Nanobody variants against a Rotaria LCCL domain-containing protein

The target is an LCCL domain-containing protein from Rotaria, possibly a single domain of it: MIKYSFLATTSAVAAPSNMVGYRGNIGQSYIFLVTGSVSGAIWGTNIYTDDSNLGAAAVHAGVIQNNQAGLITVTMLAAQSSYTSTTRYGITSFSYGFWWGSYSITSATG

The starting binder is a nanobody (VHH) of 122 residues: QVQLVESGGGLVQAGGSLRLSCAASGSISSFINVGWYRQAPGKQRELVAVISNRGLTYYADSVEGRSTISSDNAKNTVYLQLSSLKPEDTAVYYCNADNQRPGWPAGRIEYWGQGTQVTVSS

In silico complex, binder last:
């Protein structure tokens, strides 16, 4: 399987709006083509609740810009006991207590 | 308006047990999560246990094996049973519930009780 062919096939299905459907796949990473947004609701900083809007979380994490289409790597993480609010790159995240699933985002540059 | 009222706190000897109750004024089955948090003087509020409307449970490491969270939908009440109590468990215990849907604007709707004091003597 060539890297680009596999990645395109894996993320050729529309990127999800959030990661709730991947809850429980802790430690697994997924690559999506997403468009950055500053208008979706997100909870956390660097680690986001799994119902956080994916395009907005990607902007907040600093991996893509608002209105930029780009590849991101999303890694599913375990439930967290808290999530911290910050303002970054034109979008403010909410704080929260416990939530059942979370993810982090890194750039899929290359 | 939903109100959460905690009860069952008090003074207990180390090694003892308590059952905390969180009674809701509305239907507790309408919440996604109901949980217990605690705060000791000079410390941050920390999670103790959570139960979802699907019956999933989560326990903080500090109480794993010594606590049980359960719900009684007919009484609109969630219970936290604490056993093998230690002085370190001394805190105000707060009930928390949320009614959240994916994509909700302006964040999640959360409800907090006023708390019940648990004091564990050595």
């Amino acid at each position: 399987m060539i890297k680009y062919s596999f990645l395109a096939t894996t993320s050729a299905v529309a990127a999800p709006s959030n990661m709730v459907g991947y809850r429980g796949n802790i430690g697994q990473s997924y690559i999506f083509l997403v468009t950055g947004s500053v208008s979706g609701a997100i909870w956390g900083t660097n680690i986001y609740t799994d119902d956080s809007n994916l395009g907005a979380a990607a902007v907040h994490a600093g991996v893509i810009q608002n209105n930029q289409a780009g590849l991101i790597t999303v890694t599913m993480l375990a439930a967290q006991s808290s999530y911290t609010s910050t303002t970054r790159y034109g979008i403010t995240s909410f704080s929260y207590g416990f939530w059942w699933g979370s993810y982090s985002i890194t750039s899929a540059t290359g | 308006q939903v109100q959460l009222v905690e009860s069952g706190g008090g003074l207990v000897q180390a090694g003892g047990s308590l059952r905390l109750s969180c009674a809701a004024s509305g239907s507790i089955s309408s919440f996604i999560n109901v949980g217990w948090y605690r705060q000791a003087p000079g410390k941050q509020r920390e999670l103790v246990a959570v139960i979802s409307n699907r019956g999933l449970t989560y326990y903080a490491d500090s109480v794993e094996g010594r606590s049980t969270i359960s719900s009684d939908n007919a009484k609109n009440t969630v219970y936290l049973q604490l056993s093998s109590l230690k002085p370190e468990d001394t805190a105000v215990y707060y009930c928390n519930a949320d009614n959240q849907r994916p994509g909700w604007p302006a964040g999640r709707i959360e409800y907090w009780g006023q708390g019940t004091q648990v004091t564990v003597s050595s």

The site lies in target loops rich in aromatic side chains. With each chain numbered sequentially, binder N33, L47, V50, S52, L56 and Y58 gather around target F98 and W100, while binder Y37 hydrogen-bonds to the backbone of target F98. In the binder's CDR3 loop, D98, R108 and E110 meet target Y96, and R108 also reaches target W43, T49, D51 and W99.

All structures and binding effects here come from computer models, not from measurement. Each variant is made from the parent sequence, meaning the highest-ranked binder up to that point.

Variant 1. Changing I to L at position 32 and R to K at position 108 scores far above the starting sequence. Binder L32 grazes target W99, whereas isoleucine has no consistent partner. K108 keeps arginine's aromatic neighbours, its hydrogen bond to target T49 and its salt bridge to target D51, and also fits against that aspartate. Binder E110 gains a hydrogen bond to the backbone of target G97. Neither change can be credited alone, and both are carried forward.

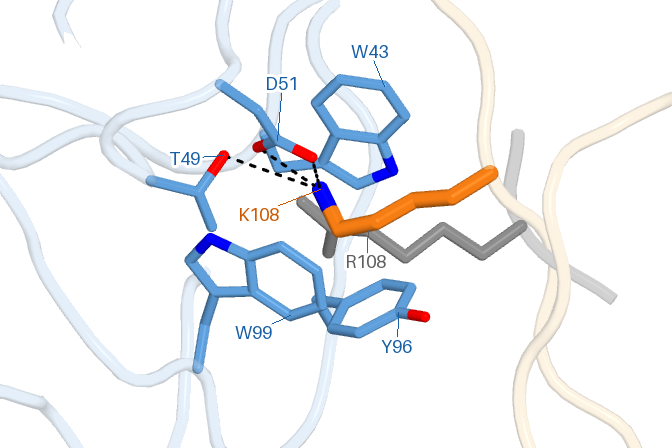
R to K at position 108, with the old side chain gray, the new one orange, and target W43, T49, D51, Y96 and W99 blue. Dashes in these pictures mark polar contacts in a single prediction; the text follows the consensus of the predictions, so the two can differ.

Variant 2. K to I at position 108 is predicted to be severely damaging. The binder can no longer be placed reliably on the target. Isoleucine can supply neither the salt bridge to target D51 nor a side-chain hydrogen bond to target T49, which suggests that hydrophobic bulk is not enough here. K108 stays.

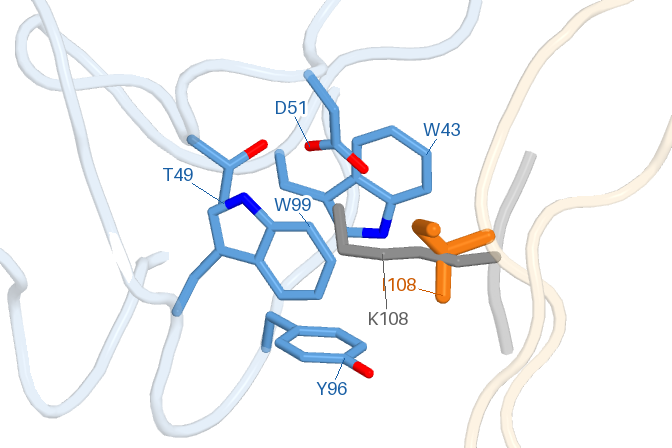
K to I at position 108, among target W43, T49, D51, Y96 and W99.

Variant 3. Together, L to D at position 56, G to R at position 107, K to R at position 108 and E to A at position 110 rank worse than the parent sequence. Binder D56 still meets target W100, and R107 reaches target F94. R108 retains the salt bridge but hydrogen-bonds to target Y96 instead of T49. The bond to target G97 disappears, as does binder L47's contact with target S81. No single cause is isolated, and the set is dropped.

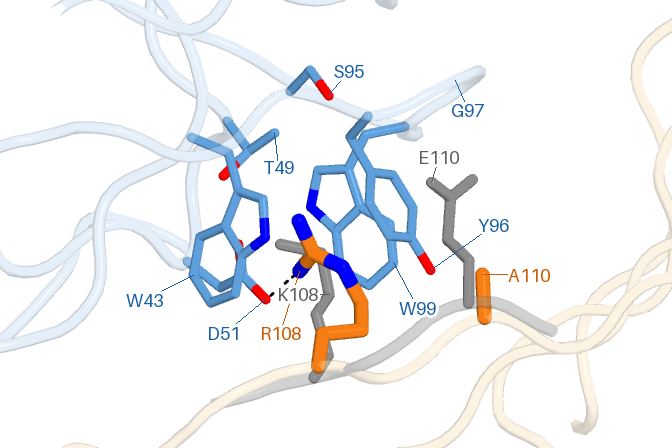
K to R at position 108 and E to A at position 110, near target T49, D51, Y96 and G97.

Variant 4. Y to M at position 58 with K to L at position 108 scores far below the parent sequence. No dependable complex emerges. Losing the lysine's charge could suffice, as variant 2 suggests, though the tyrosine ring that lies against target F98 and W100 is also gone.

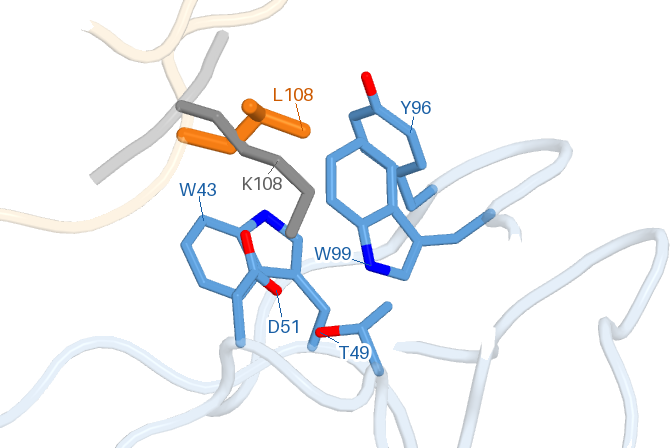
K to L at position 108, with target W43, T49, D51, Y96 and W99.

Variant 5. With S to R at position 52, the binder is predicted to bind more weakly. Both residues contact target W100, but arginine brings a positive charge close to target R23. Repulsion is a plausible cause, and serine is retained.

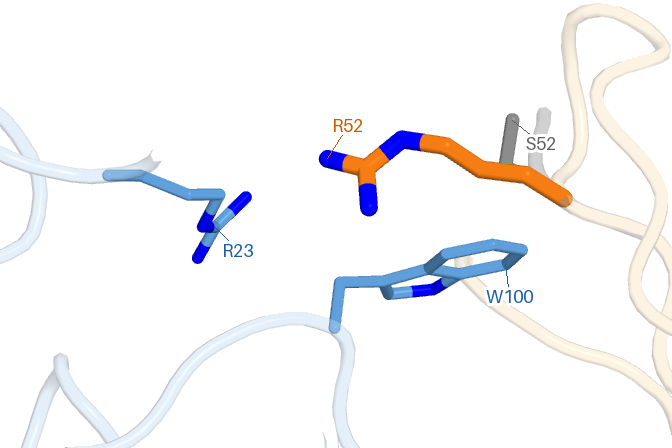
S to R at position 52, beside target R23 and W100.

Variant 6. G to L at position 107 is predicted to be advantageous. Glycine only brushes target W43, while leucine rests against both W43 and F94. The gain probably comes from covering these aromatic surfaces with a nonpolar side chain. L107 joins the parent sequence.

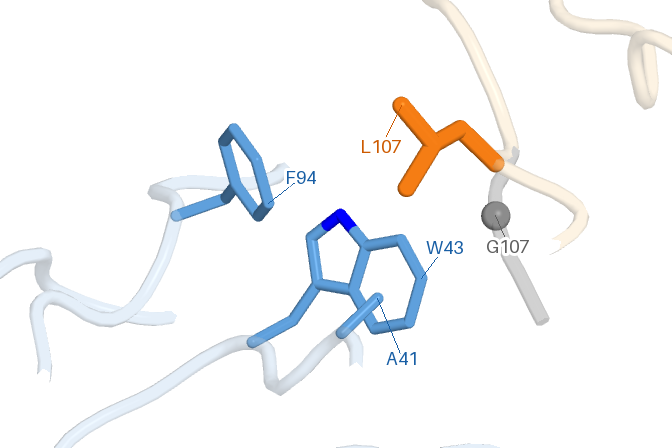
G to L at position 107, with target A41, W43 and F94.

Variant 7. The pair D to T at position 98 and P to T at position 105 ranks far worse. Binder T98 preserves the contact and hydrogen bond with target Y96, while T105 loses proline's faint touch on target A41. Binder Y37 gains a hydrogen bond to the backbone of target S81, but L107 leaves target W43. An altered CDR3 shape may be responsible, arising from either change.

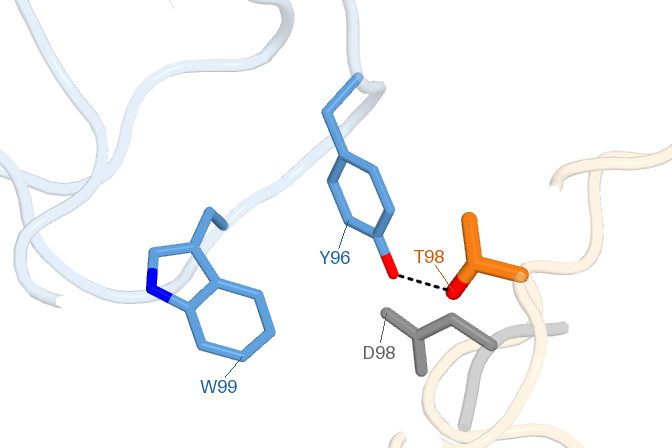
D to T at position 98, next to target Y96 and W99.

Variant 8. Combining L to R at position 32, S to K at position 52, P to L at position 105 and A to S at position 106 is predicted to be highly damaging. The old residues lie against or skim target W99, W100, A41 and W43, respectively, but the new complex is too uncertain to read. Binder K52 may repeat the charge problem of variant 5.

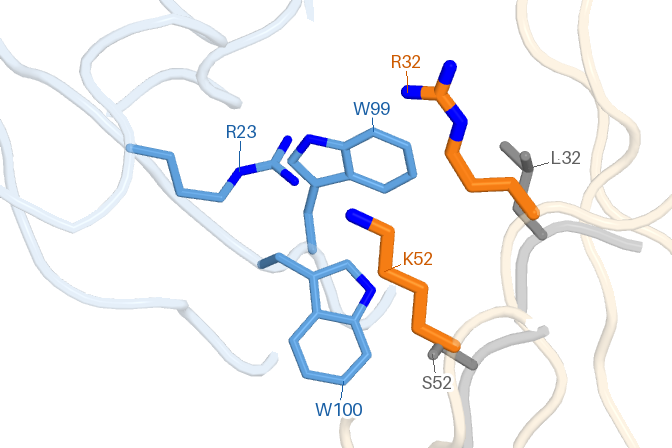
S to K at position 52 and L to R at position 32, with target R23, W99 and W100.

Variant 9. This variant changes S to G at position 52, L to V at position 56, Y to W at position 58 and L to M at position 107, and scores far below the parent sequence. Binder V56 and W58 keep their predecessors' partners. However, G52 hardly reaches target W100, and M107 holds target F94 without W43. Thinner coverage of both target tryptophans may explain the drop.

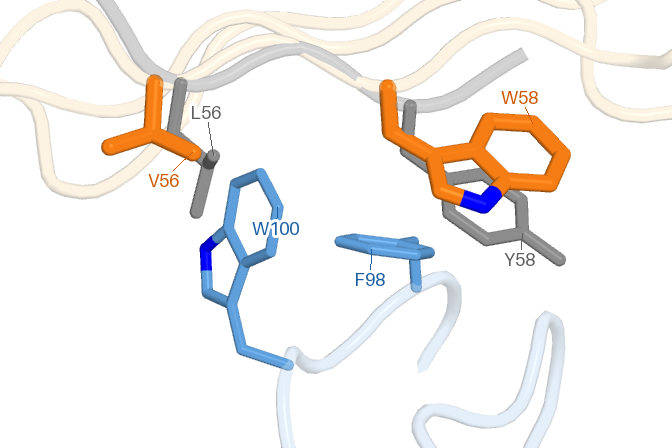
Y to W at position 58 and L to V at position 56, by target F98 and W100.

Variant 10. On its own, L to D at position 56 is predicted to be tolerated, ranking about level with the parent sequence. Aspartate contacts target W100 as leucine does, so this position apparently need not be hydrophobic. With no gain, L56 remains.

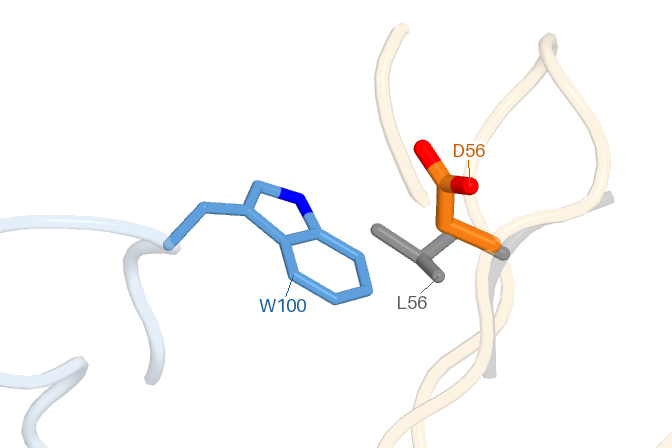
L to D at position 56, alongside target W100.

Variant 11. A binder with Y to S at position 58 and D to N at position 98 ranks far worse. Its placement on the target is unresolved. Serine removes the ring that meets target F98 and W100, and asparagine neutralizes the residue that hydrogen-bonds to target Y96. Either loss could matter.

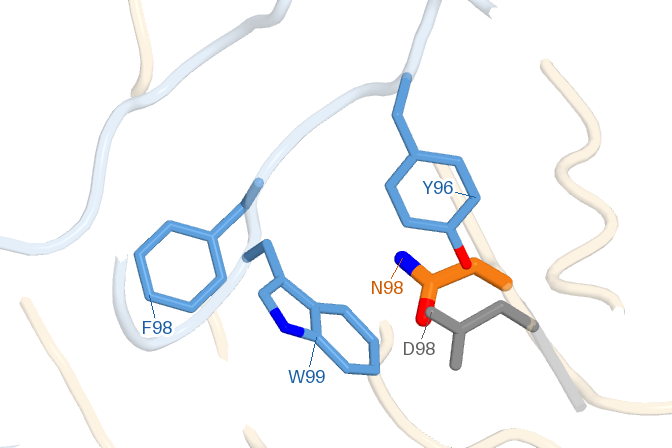
D to N at position 98, with target Y96, F98 and W99.

Variant 12. L to D at position 56, D to Y at position 98, L to F at position 107 and I to F at position 109 give a binder predicted to bind far more weakly. Binder D56 stays on target W100, and Y98 contacts target Y96 and G97 while hydrogen-bonding to the target backbone at G97 and F98. Yet F107 loses target W43 and F94, F109 loses a slight contact with target Y96, and K108 sits less snugly against target D51. The new hydrogen bonds seem unable to offset these losses.

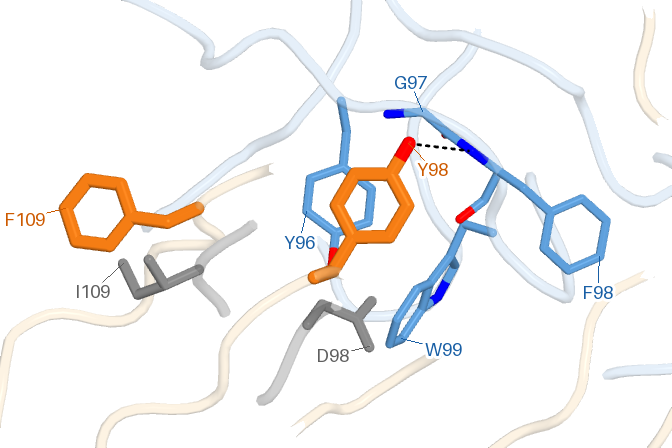
D to Y at position 98 and I to F at position 109, near target Y96, G97, F98 and W99.

Variant 13. Y to E at position 58 plus I to L at position 109 scores below the parent sequence. Binder E58 still meets target F98 and W100, and position 109 remains at the fringe of target Y96, so the contacts do not explain the result. A carboxylate may simply suit those rings less than tyrosine does.

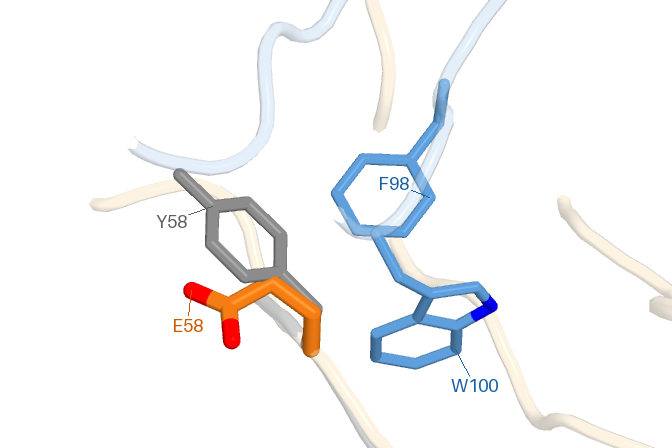
Y to E at position 58, with target F98 and W100.

Variant 14. Changing V to Y at position 50, Y to F at position 58, D to A at position 98 and E to W at position 110 is predicted to be strongly damaging. Modelling yields no trustworthy arrangement. The changes replace the residues that hydrogen-bond to target Y96 and G97 and add bulk beside target F98 and W100, but their effects cannot be separated.

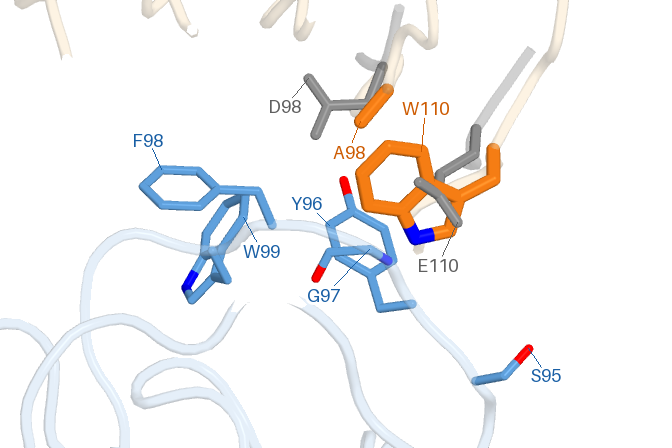
E to W at position 110 and D to A at position 98, along target S95 through W99.

Variant 15. V to F at position 50 with D to L at position 98 ranks far worse. Again the binding geometry is uncertain. Phenylalanine may crowd target F98 and W100 where valine fits, and leucine's side chain cannot hydrogen-bond to target Y96.

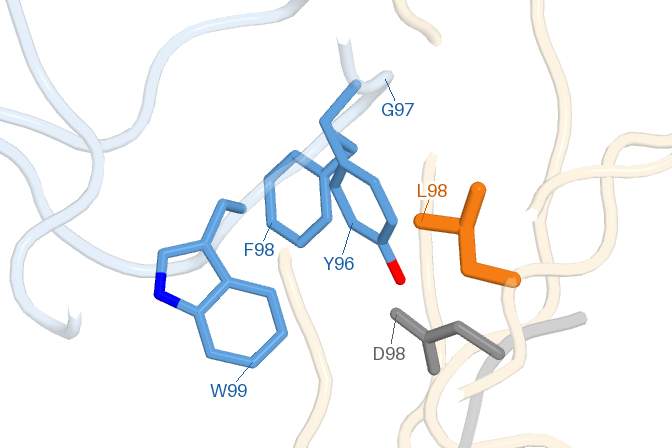
D to L at position 98, beside target Y96, G97, F98 and W99.

Variant 16. With R to G at position 54, Q to Y at position 100, R to D at position 101 and E to A at position 110, the binder is predicted to bind more tightly. Unlike glutamine, binder Y100 engages the site, hydrogen-bonding to target D51 and leaning on target W99. Binder positions 54 and 101 have no lasting contacts before or after. A110 keeps target Y96 but gives up the bond to target G97, which binder Y37 now touches. The new tyrosine is a plausible contributor, though untested alone. All four changes enter the parent sequence.

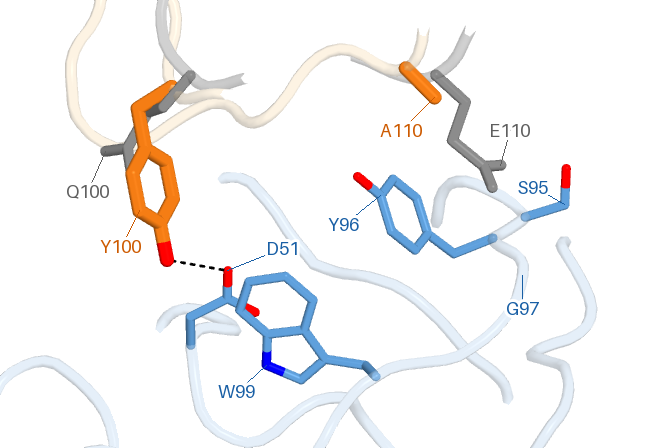
E to A at position 110 and Q to Y at position 100, with target D51, Y96, G97 and W99.

Variant 17. L to G at position 107 scores below the updated parent sequence. Glycine lets go of target W43 and F94, and although binder A106 takes up both contacts, K108 loses its hydrogen bond to target T49. The neighbouring alanine appears an incomplete substitute, and L107 is kept.

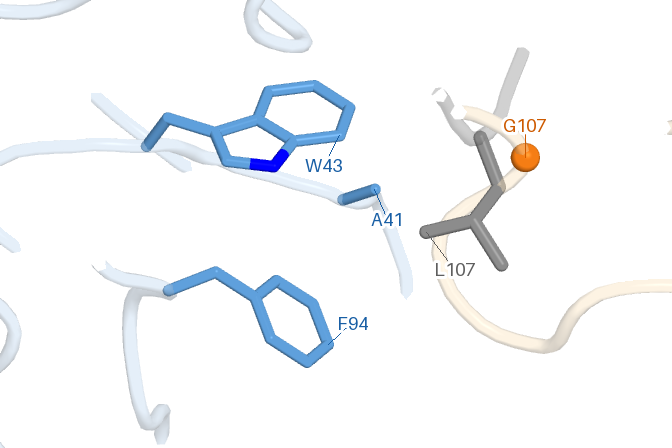
L to G at position 107, near target A41, W43 and F94.

Variant 18. The combination of Y to F at position 58, W to M at position 104, L to M at position 107 and K to D at position 108 ranks far worse. No convincing bound structure is found. In the earlier geometry, binder D108 would face target D51, making repulsion a likely factor. The other changes may contribute, including removal of binder W104, which skims target S39 and A41.

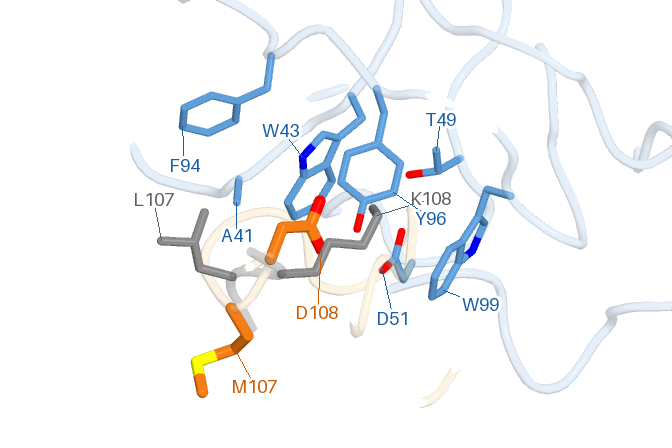
K to D at position 108 and L to M at position 107, laid onto the parent's pose with target W43, T49, D51, F94, Y96 and W99.

Variant 16 is the best overall, ranking far better than the start with a confidently predicted interface. It carries L32, G54, Y100, D101, L107, K108 and A110.

Final sequence: QVQLVESGGGLVQAGGSLRLSCAASGSISSFLNVGWYRQAPGKQRELVAVISNGGLTYYADSVEGRSTISSDNAKNTVYLQLSSLKPEDTAVYYCNADNYDPGWPALKIAYWGQGTQVTVSS

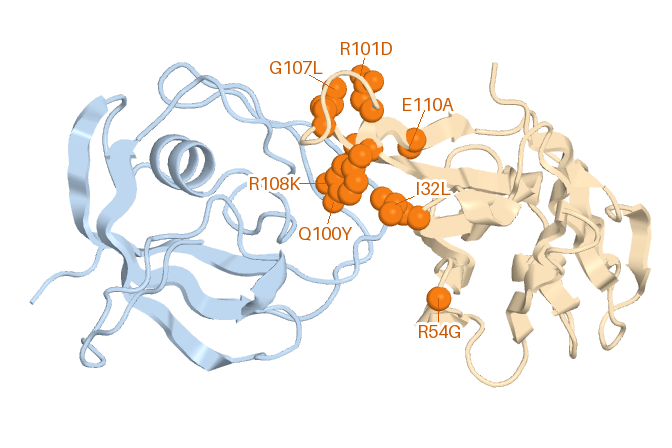
The whole final complex, with the target pale blue, the binder pale orange and side chains that differ from the start as orange spheres.

The predictions favor a binder that covers the target's aromatic loops while pairing with target D51. At binder position 108 they prefer a long, positively charged side chain, with lysine in the best designs. Leucine at 107 adds coverage of target W43 and F94, a benefit seen on both adding and removing it. Binder Y100 offers another partner for target D51 and W99, though its support comes from a combined change.

Around target F98 and W100, the favored designs retain binder N33, Y37 and L47, which are never varied, along with compact V50, small neutral S52 and aromatic Y58. Binder D98 supplies a hydrogen bond to target Y96. Evidence for positions 50, 58 and 98 comes only from grouped changes. Position 56 accepts leucine or aspartate, and the best design manages without glutamate at 110. The predictions argue against a nonpolar or acidic residue at binder 108, a positive charge at 52 and, less certainly, a large ring at 50.